Client: The target is an HMA domain-containing protein from Cyanophyceae.

Target sequence: MTVEIKVTSMVCQACANTVTKAIKSLDAEADIKINLETKIVNINGTPSETEIKEAIAAVGHTVD

Starting nanobody, numbered sequentially: QVQLQESGGGLVQPGGSLRLSCAASGSTDSIISMGWYRQVPGKERELVATIFINGYANFADSARGRFTISRGNAKNTVYLQMNNLKPEDTAVYYCWSIEDDPDIDHTWGQGTQVTVSS

The predicted pose of the binder on its target:
């Protein structure tokens, strides 16, 4: 299942790593791709879009 | 580096309750989330519950409504309260943590056995 989310607060690789870790908290086997220029995160795994958004918010980042 | 120590497992009758504890030590300031997986022999590990440092909790469908997850006062300890236990809940329960560290993906505990049997 593929989810696409924009994380507007991501400005650097450290931010991208934190967002990746938030998603891995929901599914350790999730495949995650991040584009820092567009701030788009693509997730292939089991979590729903709602769960992913909540996890990203929980680590202090803003989801569009 | 984070180390995890589980406790609280054991034998309980169907319908009973157990509370599992997981204490984190080491570089715990990097922890993003902690939670629990379980594994029945011959099956893959499955997520039970996760709690983020801000208190957001996520549950697998199999745990929703019967289990709760919480953090201790020091925030380095996580509790899984398991109620209305059934034989199918019998498994090894692993504490699990995610750290905000580019060199460490995640940390597993050693596991604690929960057996639900009459």
């Amino acid at each position: 299942m593929t989810v696409e989310i924009k994380v507007t607060s991501m400005v650097c690789q450290a931010c991208a790593n934190t967002v990746t870790k938030a998603i891995k908290s929901l599914d350790a086997e999730a495949d995650i791709k991040i584009n820092l220029e567009t701030k788009i995160v693509n997730i292939n795994g089991t979590p729903s879009e709602t769960e992913i958004k909540e996890a990203i918010a929980a680590v202090g980042h803003t989801v569009d | 580096q984070v180390q995890l120590q589980e406790s609280g497992g054991g034998l309980v009758q169907p319908g009973g309750s157990l509370r599992l504890s997981c204490a984190a030590s080491g570089s715990t300031d990097s922890i993003i989330s902690m939670g629990w997986y379980r594994q029945v022999p011959g099956k893959e590990r499955e997520l039970v519950a996760t709690i983020f440092i801000n208190g957001y909790a996520n549950f697998a469908d199999s745990a929703r409504g019967r289990f709760t997850i919480s953090r201790g006062n020091a925030k380095n300890t996580v509790y899984l309260q398991m109620n209305n236990l059934k034989p199918e809940d019998t498994a090894v329960y692993y504490c699990w943590s995610i750290e905000d560290d580019p060199d460490i993906d995640h940390t597993w505990g050693q596991g604690t056995q929960v057996t639900v049997s009459s």

Consultant: Every structure and binding outcome here is a prediction from modelled complexes, not a measurement.

Client: What does D100A do in the binder's CDR3?

Consultant: The modelled interaction stays about the same. D100 hydrogen-bonds to the target's T18, whereas alanine makes a backbone hydrogen bond to neighbouring N17. The acidic side chain therefore seems dispensable. The starting design remains the incumbent, the best so far and the base for the next variant.

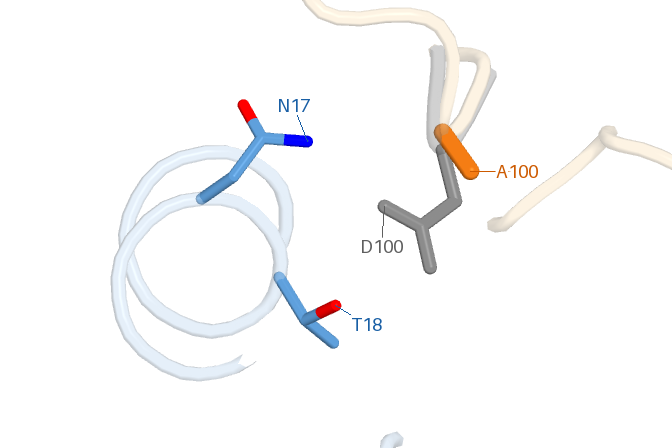
D100A beside target N17 and T18, with the old side chain gray, the new one orange and target residues blue. Each close-up shows one of several predicted models, with close polar atoms joined by dashes; some don't hold up in repeat predictions, and the text doesn't count them.

Client: How about F52V+D100L, in CDR2 and CDR3?

Consultant: The modelled interaction gets much weaker. In the incumbent, F52 lies across a largely nonpolar helical patch of the target: A22, S25, L26, A55, A58 and V59. Valine may be too short to cover it. However, the variant has no reliable pose, and D100L could contribute too. Neither edit is kept.

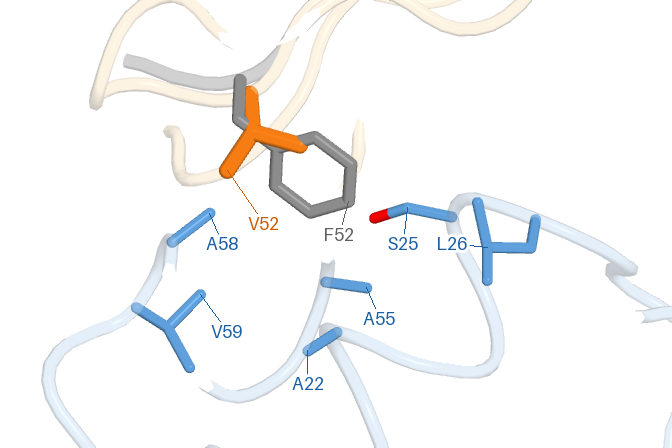
F52V laid onto the earlier design's pose, with target A22, S25, L26, A55, A58 and V59.

Client: And F52V+N54Q, both in CDR2?

Consultant: This pair also weakens the modelled interaction greatly and is dropped. The binder's N54 normally rests against target A58, and glutamine lengthens it, but the placement is too uncertain to show new contacts. F52V is the shared suspect in these two variants, though neither isolates it.

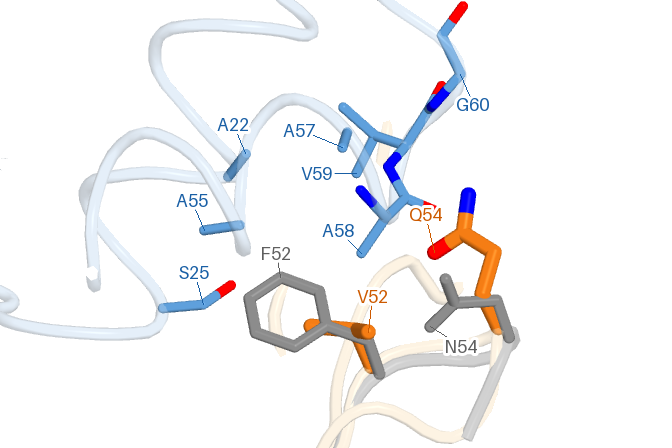
F52V+N54Q laid onto the earlier design's pose, with target A22, S25, A55, A57, A58, V59 and G60.

Client: What happens with S33D in CDR1?

Consultant: It makes the modelled interaction far weaker. The binder's S33 hydrogen-bonds to target S25, and with aspartate no dependable pose emerges. A likely reason is that this spot suits a small, neutral hydroxyl: aspartate is larger, costly to strip of water, and cannot donate a hydrogen bond when charged. Serine stays.

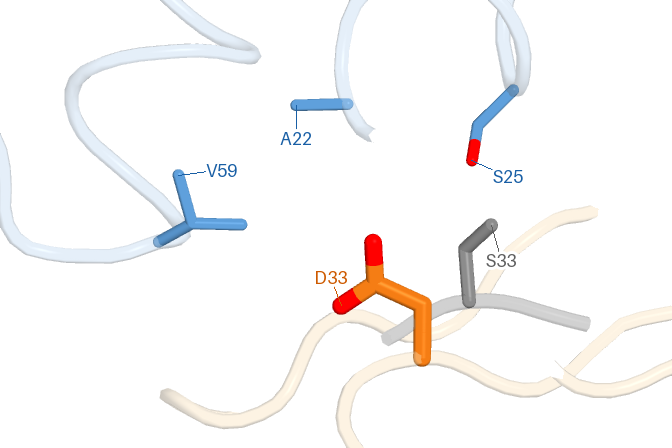
S33D with target A22, S25 and V59.

Client: What about F52M by itself?

Consultant: The modelled interaction gets weaker, so the incumbent keeps F52. Methionine is hydrophobic too, but flexible, and in this setting it may hold the target's patch around A22 and A55 less firmly than a rigid ring. That is only an inference, since its position is not predicted with confidence.

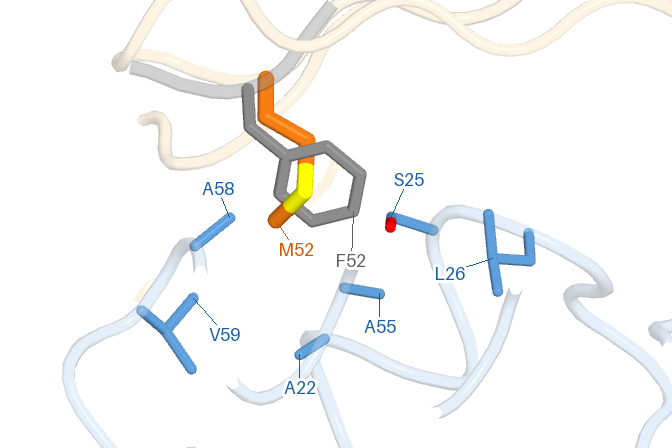
F52M with target A22, S25, L26, A55, A58 and V59.

Client: How does S33Y+Y56K fare?

Consultant: The modelled interaction becomes much weaker, and both edits are discarded. Tyrosine puts a bulky ring where the binder's serine meets target S25. Lysine removes the CDR2 ring that leans on target E54, A55 and A58. Crowding, lost packing or both could be responsible; there is no trustworthy pose to tell us.

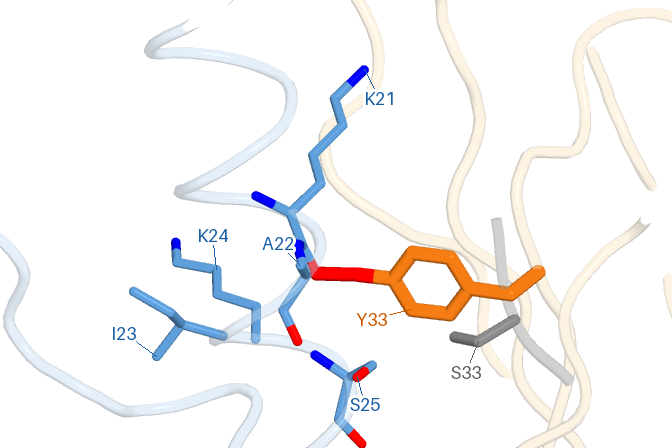
S33Y with target K21, A22, I23, K24 and S25.

Client: And the adjacent CDR1 edits I32Q+S33T?

Consultant: They give a weaker modelled interaction and are not retained. Threonine preserves the hydrogen bond to target S25 and adds packing there, but binder position 32 trades its contact with target K21 for one with V59. Elsewhere, binder Y56 leaves target A55, binder D100 loses its bond to T18, and binder E44 approaches the like-charged target E29. Losing isoleucine's nonpolar contact may matter, but the edits cannot be separated.

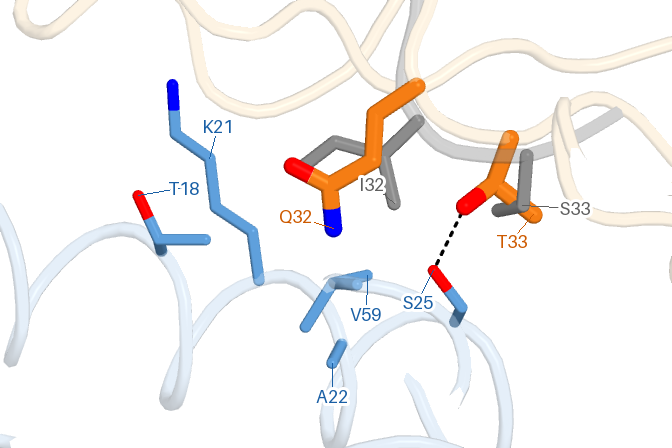
I32Q+S33T with target T18, K21, A22, S25 and V59.

Client: Back in CDR3, what does D101Y do?

Consultant: The modelled interaction is essentially unchanged. Both residues make a backbone hydrogen bond to target K21, which may be why such different side chains are tolerated. Binder Y56 loses its packing on target A58, with no evident overall cost. The incumbent stands.

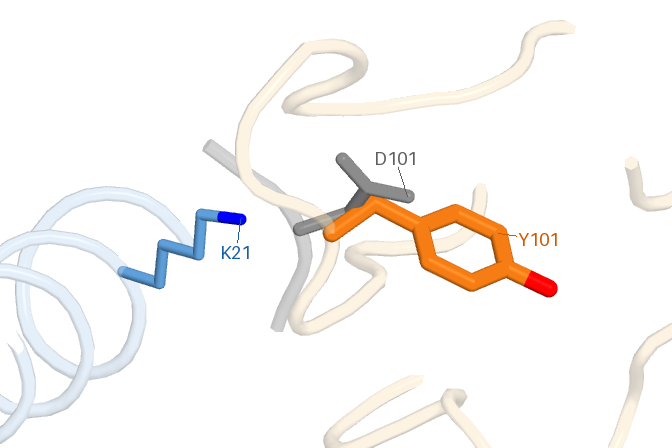
D101Y with target K21.

Client: What comes of D101T+H106F, also in CDR3?

Consultant: The modelled interaction gets stronger, and this variant becomes the incumbent. T101 retains the backbone bond to target K21. Where H106 had no stable contact, phenylalanine settles against target K24 and A28. Binder D103 also gains a backbone bond to K21, and binder I104 packs against T20 and K21.

Some contacts go: binder Y56 with target A58, W96 with A28, and D100 with T18. The added nonpolar packing plausibly outweighs these losses, although the credit belongs to the pair.

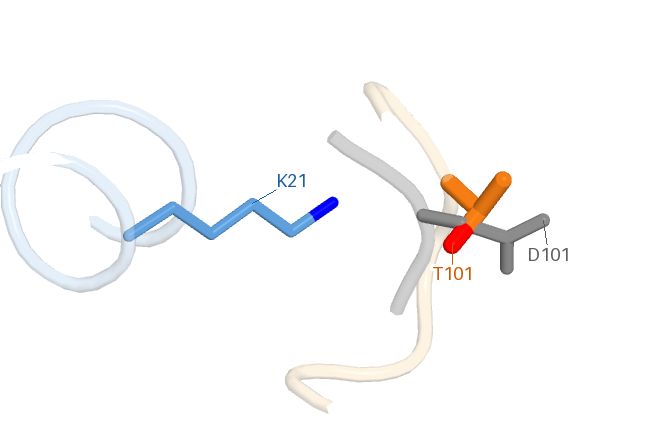
D101T with target K21.

Client: From there, what about N54R+F106Y?

Consultant: There is little difference in the modelled interaction. Binder N54 sat against target A58, while arginine only grazes A58, V59 and G60. Y106 keeps the ring contact with target K24 and A28 and adds a hydrogen bond to K24's backbone. The effects may cancel or may both be small, so an extra hydrogen bond does not guarantee progress. Neither edit goes forward.

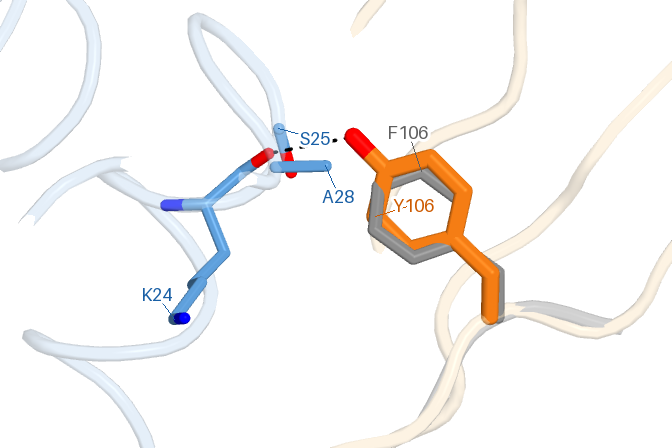
F106Y with target K24, S25 and A28.

Client: What is the effect of N58Y, in the binder's CDR2?

Consultant: It strengthens the modelled interaction and joins the incumbent. Asparagine touched target L26 and E51 and hydrogen-bonded to E51. Tyrosine gives up that bond but packs against both residues, while binder Y56 gains a hydrogen bond to E51's backbone. The broad ring probably covers the leucine and the glutamate's carbon chain better than a small amide can.

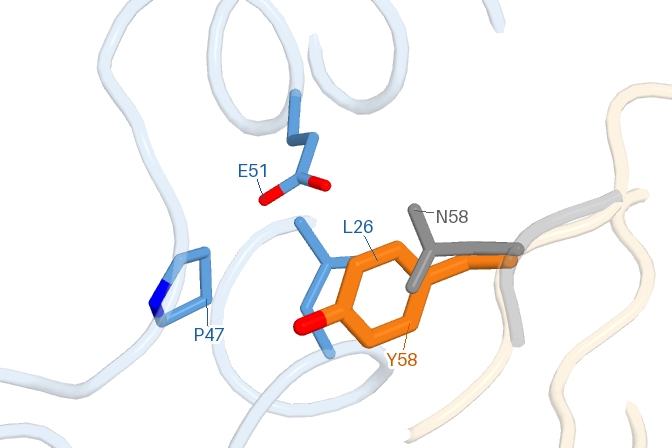
N58Y with target L26, P47 and E51.

Client: And D103I in CDR3?

Consultant: With isoleucine the modelled interaction gets stronger, so this edit is kept as well. The backbone bond to target K21 persists, and the binder's neighbouring I104 gains contact with target N17. I103 itself shows no new packing, so the benefit may be indirect, perhaps from a branched, uncharged residue favouring a better-fitting loop shape.

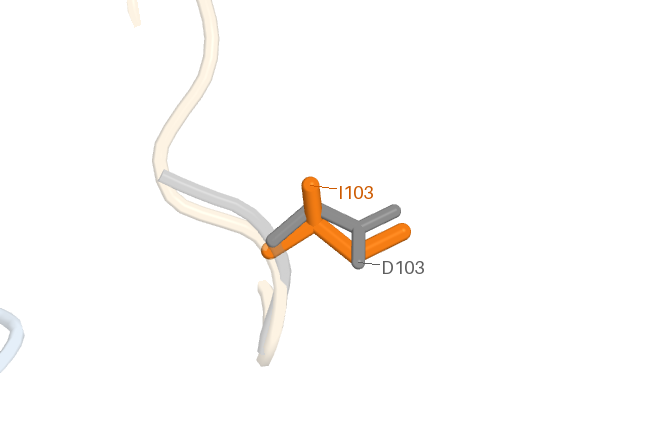
D103I, with no target residue near enough to be drawn.

Client: What if T101D+I103D restores both aspartates?

Consultant: The modelled interaction gets far weaker. Binder position 101 keeps its backbone bond to target K21, but 103 loses steady contact. Binder I104 picks up a backbone bond to K21 while leaving N17, and D100 returns to target T18. In the framework, binder Y37 loses its bond to target A28's backbone, and L47 comes away from L26.

The added charges seem to rearrange the loop and shift the binder, so a nearby lysine is not reason enough to add acids. T101 and I103 stay.

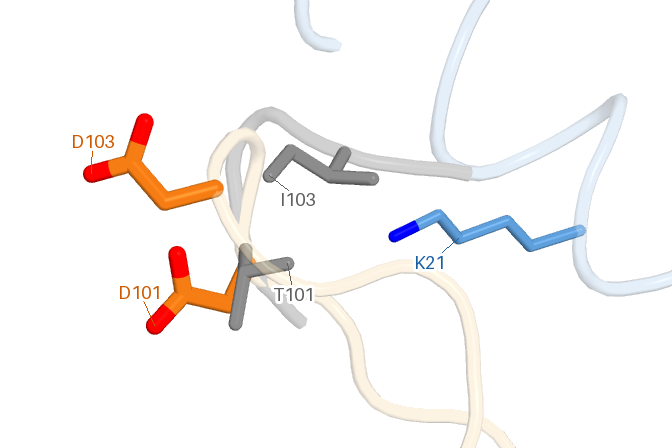
T101D+I103D with target K21.

Client: How does I32S do in CDR1?

Consultant: A weaker modelled interaction results, and the edit is dropped. The binder's isoleucine packs against target K21, whereas serine makes no lasting contact. Lysine has a long nonpolar stem beneath its charged tip, and serine is probably too short and polar to make use of it.

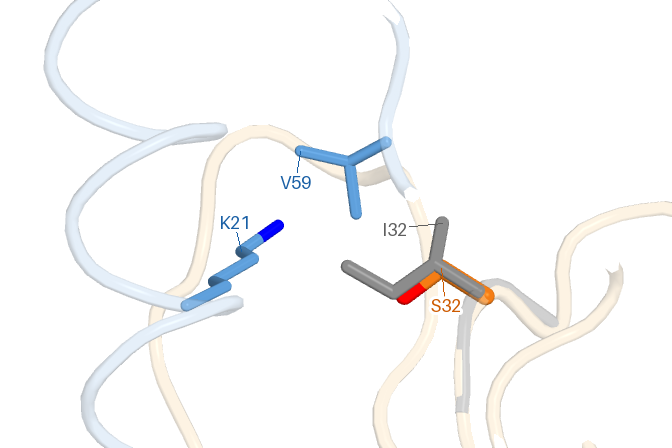
I32S with target K21 and V59.

Client: What about T50R in CDR2?

Consultant: The modelled interaction weakens sharply. Like threonine, arginine packs against target S25 and hydrogen-bonds to its backbone, so the local contacts do not explain the drop. Farther away, binder Y37 and Y56 lose their bonds to the backbones of target A28 and E51, and binder I104 leaves N17, although D100 regains T18. The long, charged side chain may push the surfaces out of alignment. T50 is retained.

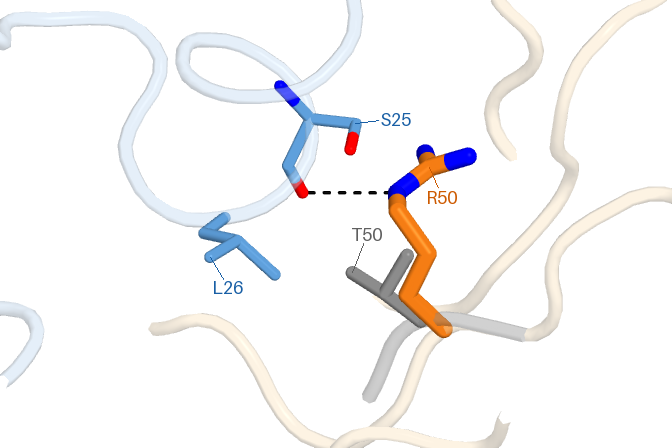
T50R with target S25 and L26.

Client: What happens with I32L+F52M?

Consultant: Together they make the modelled interaction stronger, giving a new incumbent. L32 keeps the contact with target K21 and also reaches V59. M52 covers target A22, S25, A55 and A58, but lacks phenylalanine's contacts with L26 and V59. Binder Y56 loses its bond to target E51 and its packing on A55.

F52M alone weakened the modelled interaction in the starting design. Here leucine may compensate by taking over V59, though the edits kept since then could also matter, and I32L has no variant of its own.

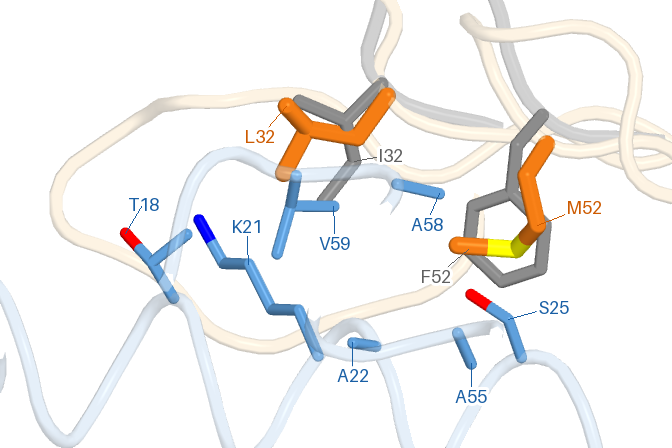
I32L+F52M with target T18, K21, A22, S25, A55, A58 and V59.

Client: And T50K+I104R?

Consultant: The modelled interaction is much weaker, so the incumbent holds. Lysine replaces the compact binder threonine at target S25, echoing T50R. Arginine replaces the isoleucine lying against target N17, T20 and K21, and might be repelled by that lysine. With no convincing pose for the variant, either edit could be responsible.

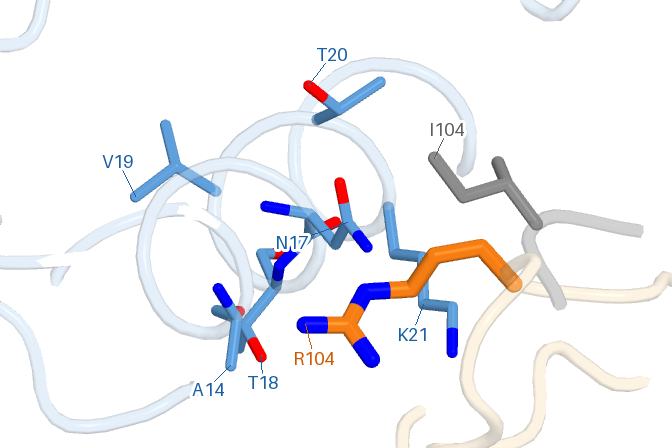
I104R laid onto the earlier design's pose, with target A14, N17, T18, V19, T20 and K21.

Client: Which design comes out best overall?

Consultant: The one carrying I32L+F52M+N58Y+D101T+D103I+H106F. Its modelled interaction is far stronger than the starting design's, and its interface is confidently predicted, though real binding remains unknown.

Final sequence: QVQLQESGGGLVQPGGSLRLSCAASGSTDSILSMGWYRQVPGKERELVATIMINGYAYFADSARGRFTISRGNAKNTVYLQMNNLKPEDTAVYYCWSIEDTPIIDFTWGQGTQVTVSS

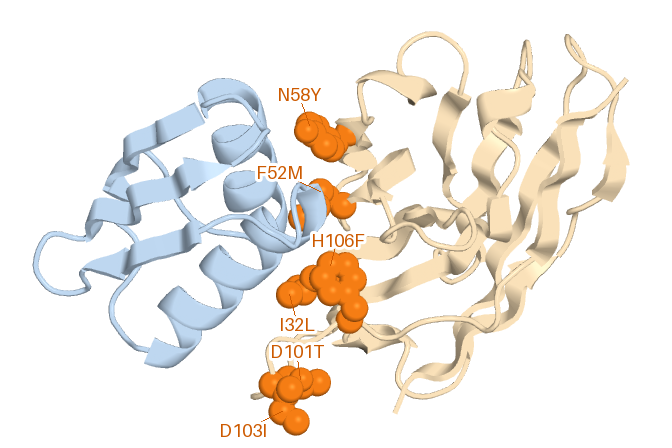
The whole final complex, with the target pale blue, the binder pale orange and side chains that differ from the start as orange spheres.

Client: So what does this target want from a binder?

Consultant: The predictions favor nonpolar cover over its helical face, with polar anchors at target K21 and S25. Around S25, they favor small hydroxyl residues at binder 33 and 50, flanked by W96 and I98. Around K21, they favor backbone hydrogen bonds from binder 99, 101 and 103, with aliphatic packing from 32, 98 and 104.

Binder 52 appears to need a sizeable hydrophobic side chain for the target's A22, A55 and A58 patch: phenylalanine, or methionine in the later design alongside L32. Aromatic rings suit binder 58, against target L26, P47 and E51, and apparently 106, against A28. Binder 100 tolerates losing its acid.

The predictions argue against long, positive residues at binder 50, charge and probably bulk at 33, polar residues at 32, and aspartate at 103, especially together with one at 101. Valine at 52, lysine at 56 and arginine at 104 are also suspect, although each appears only in combination with another edit.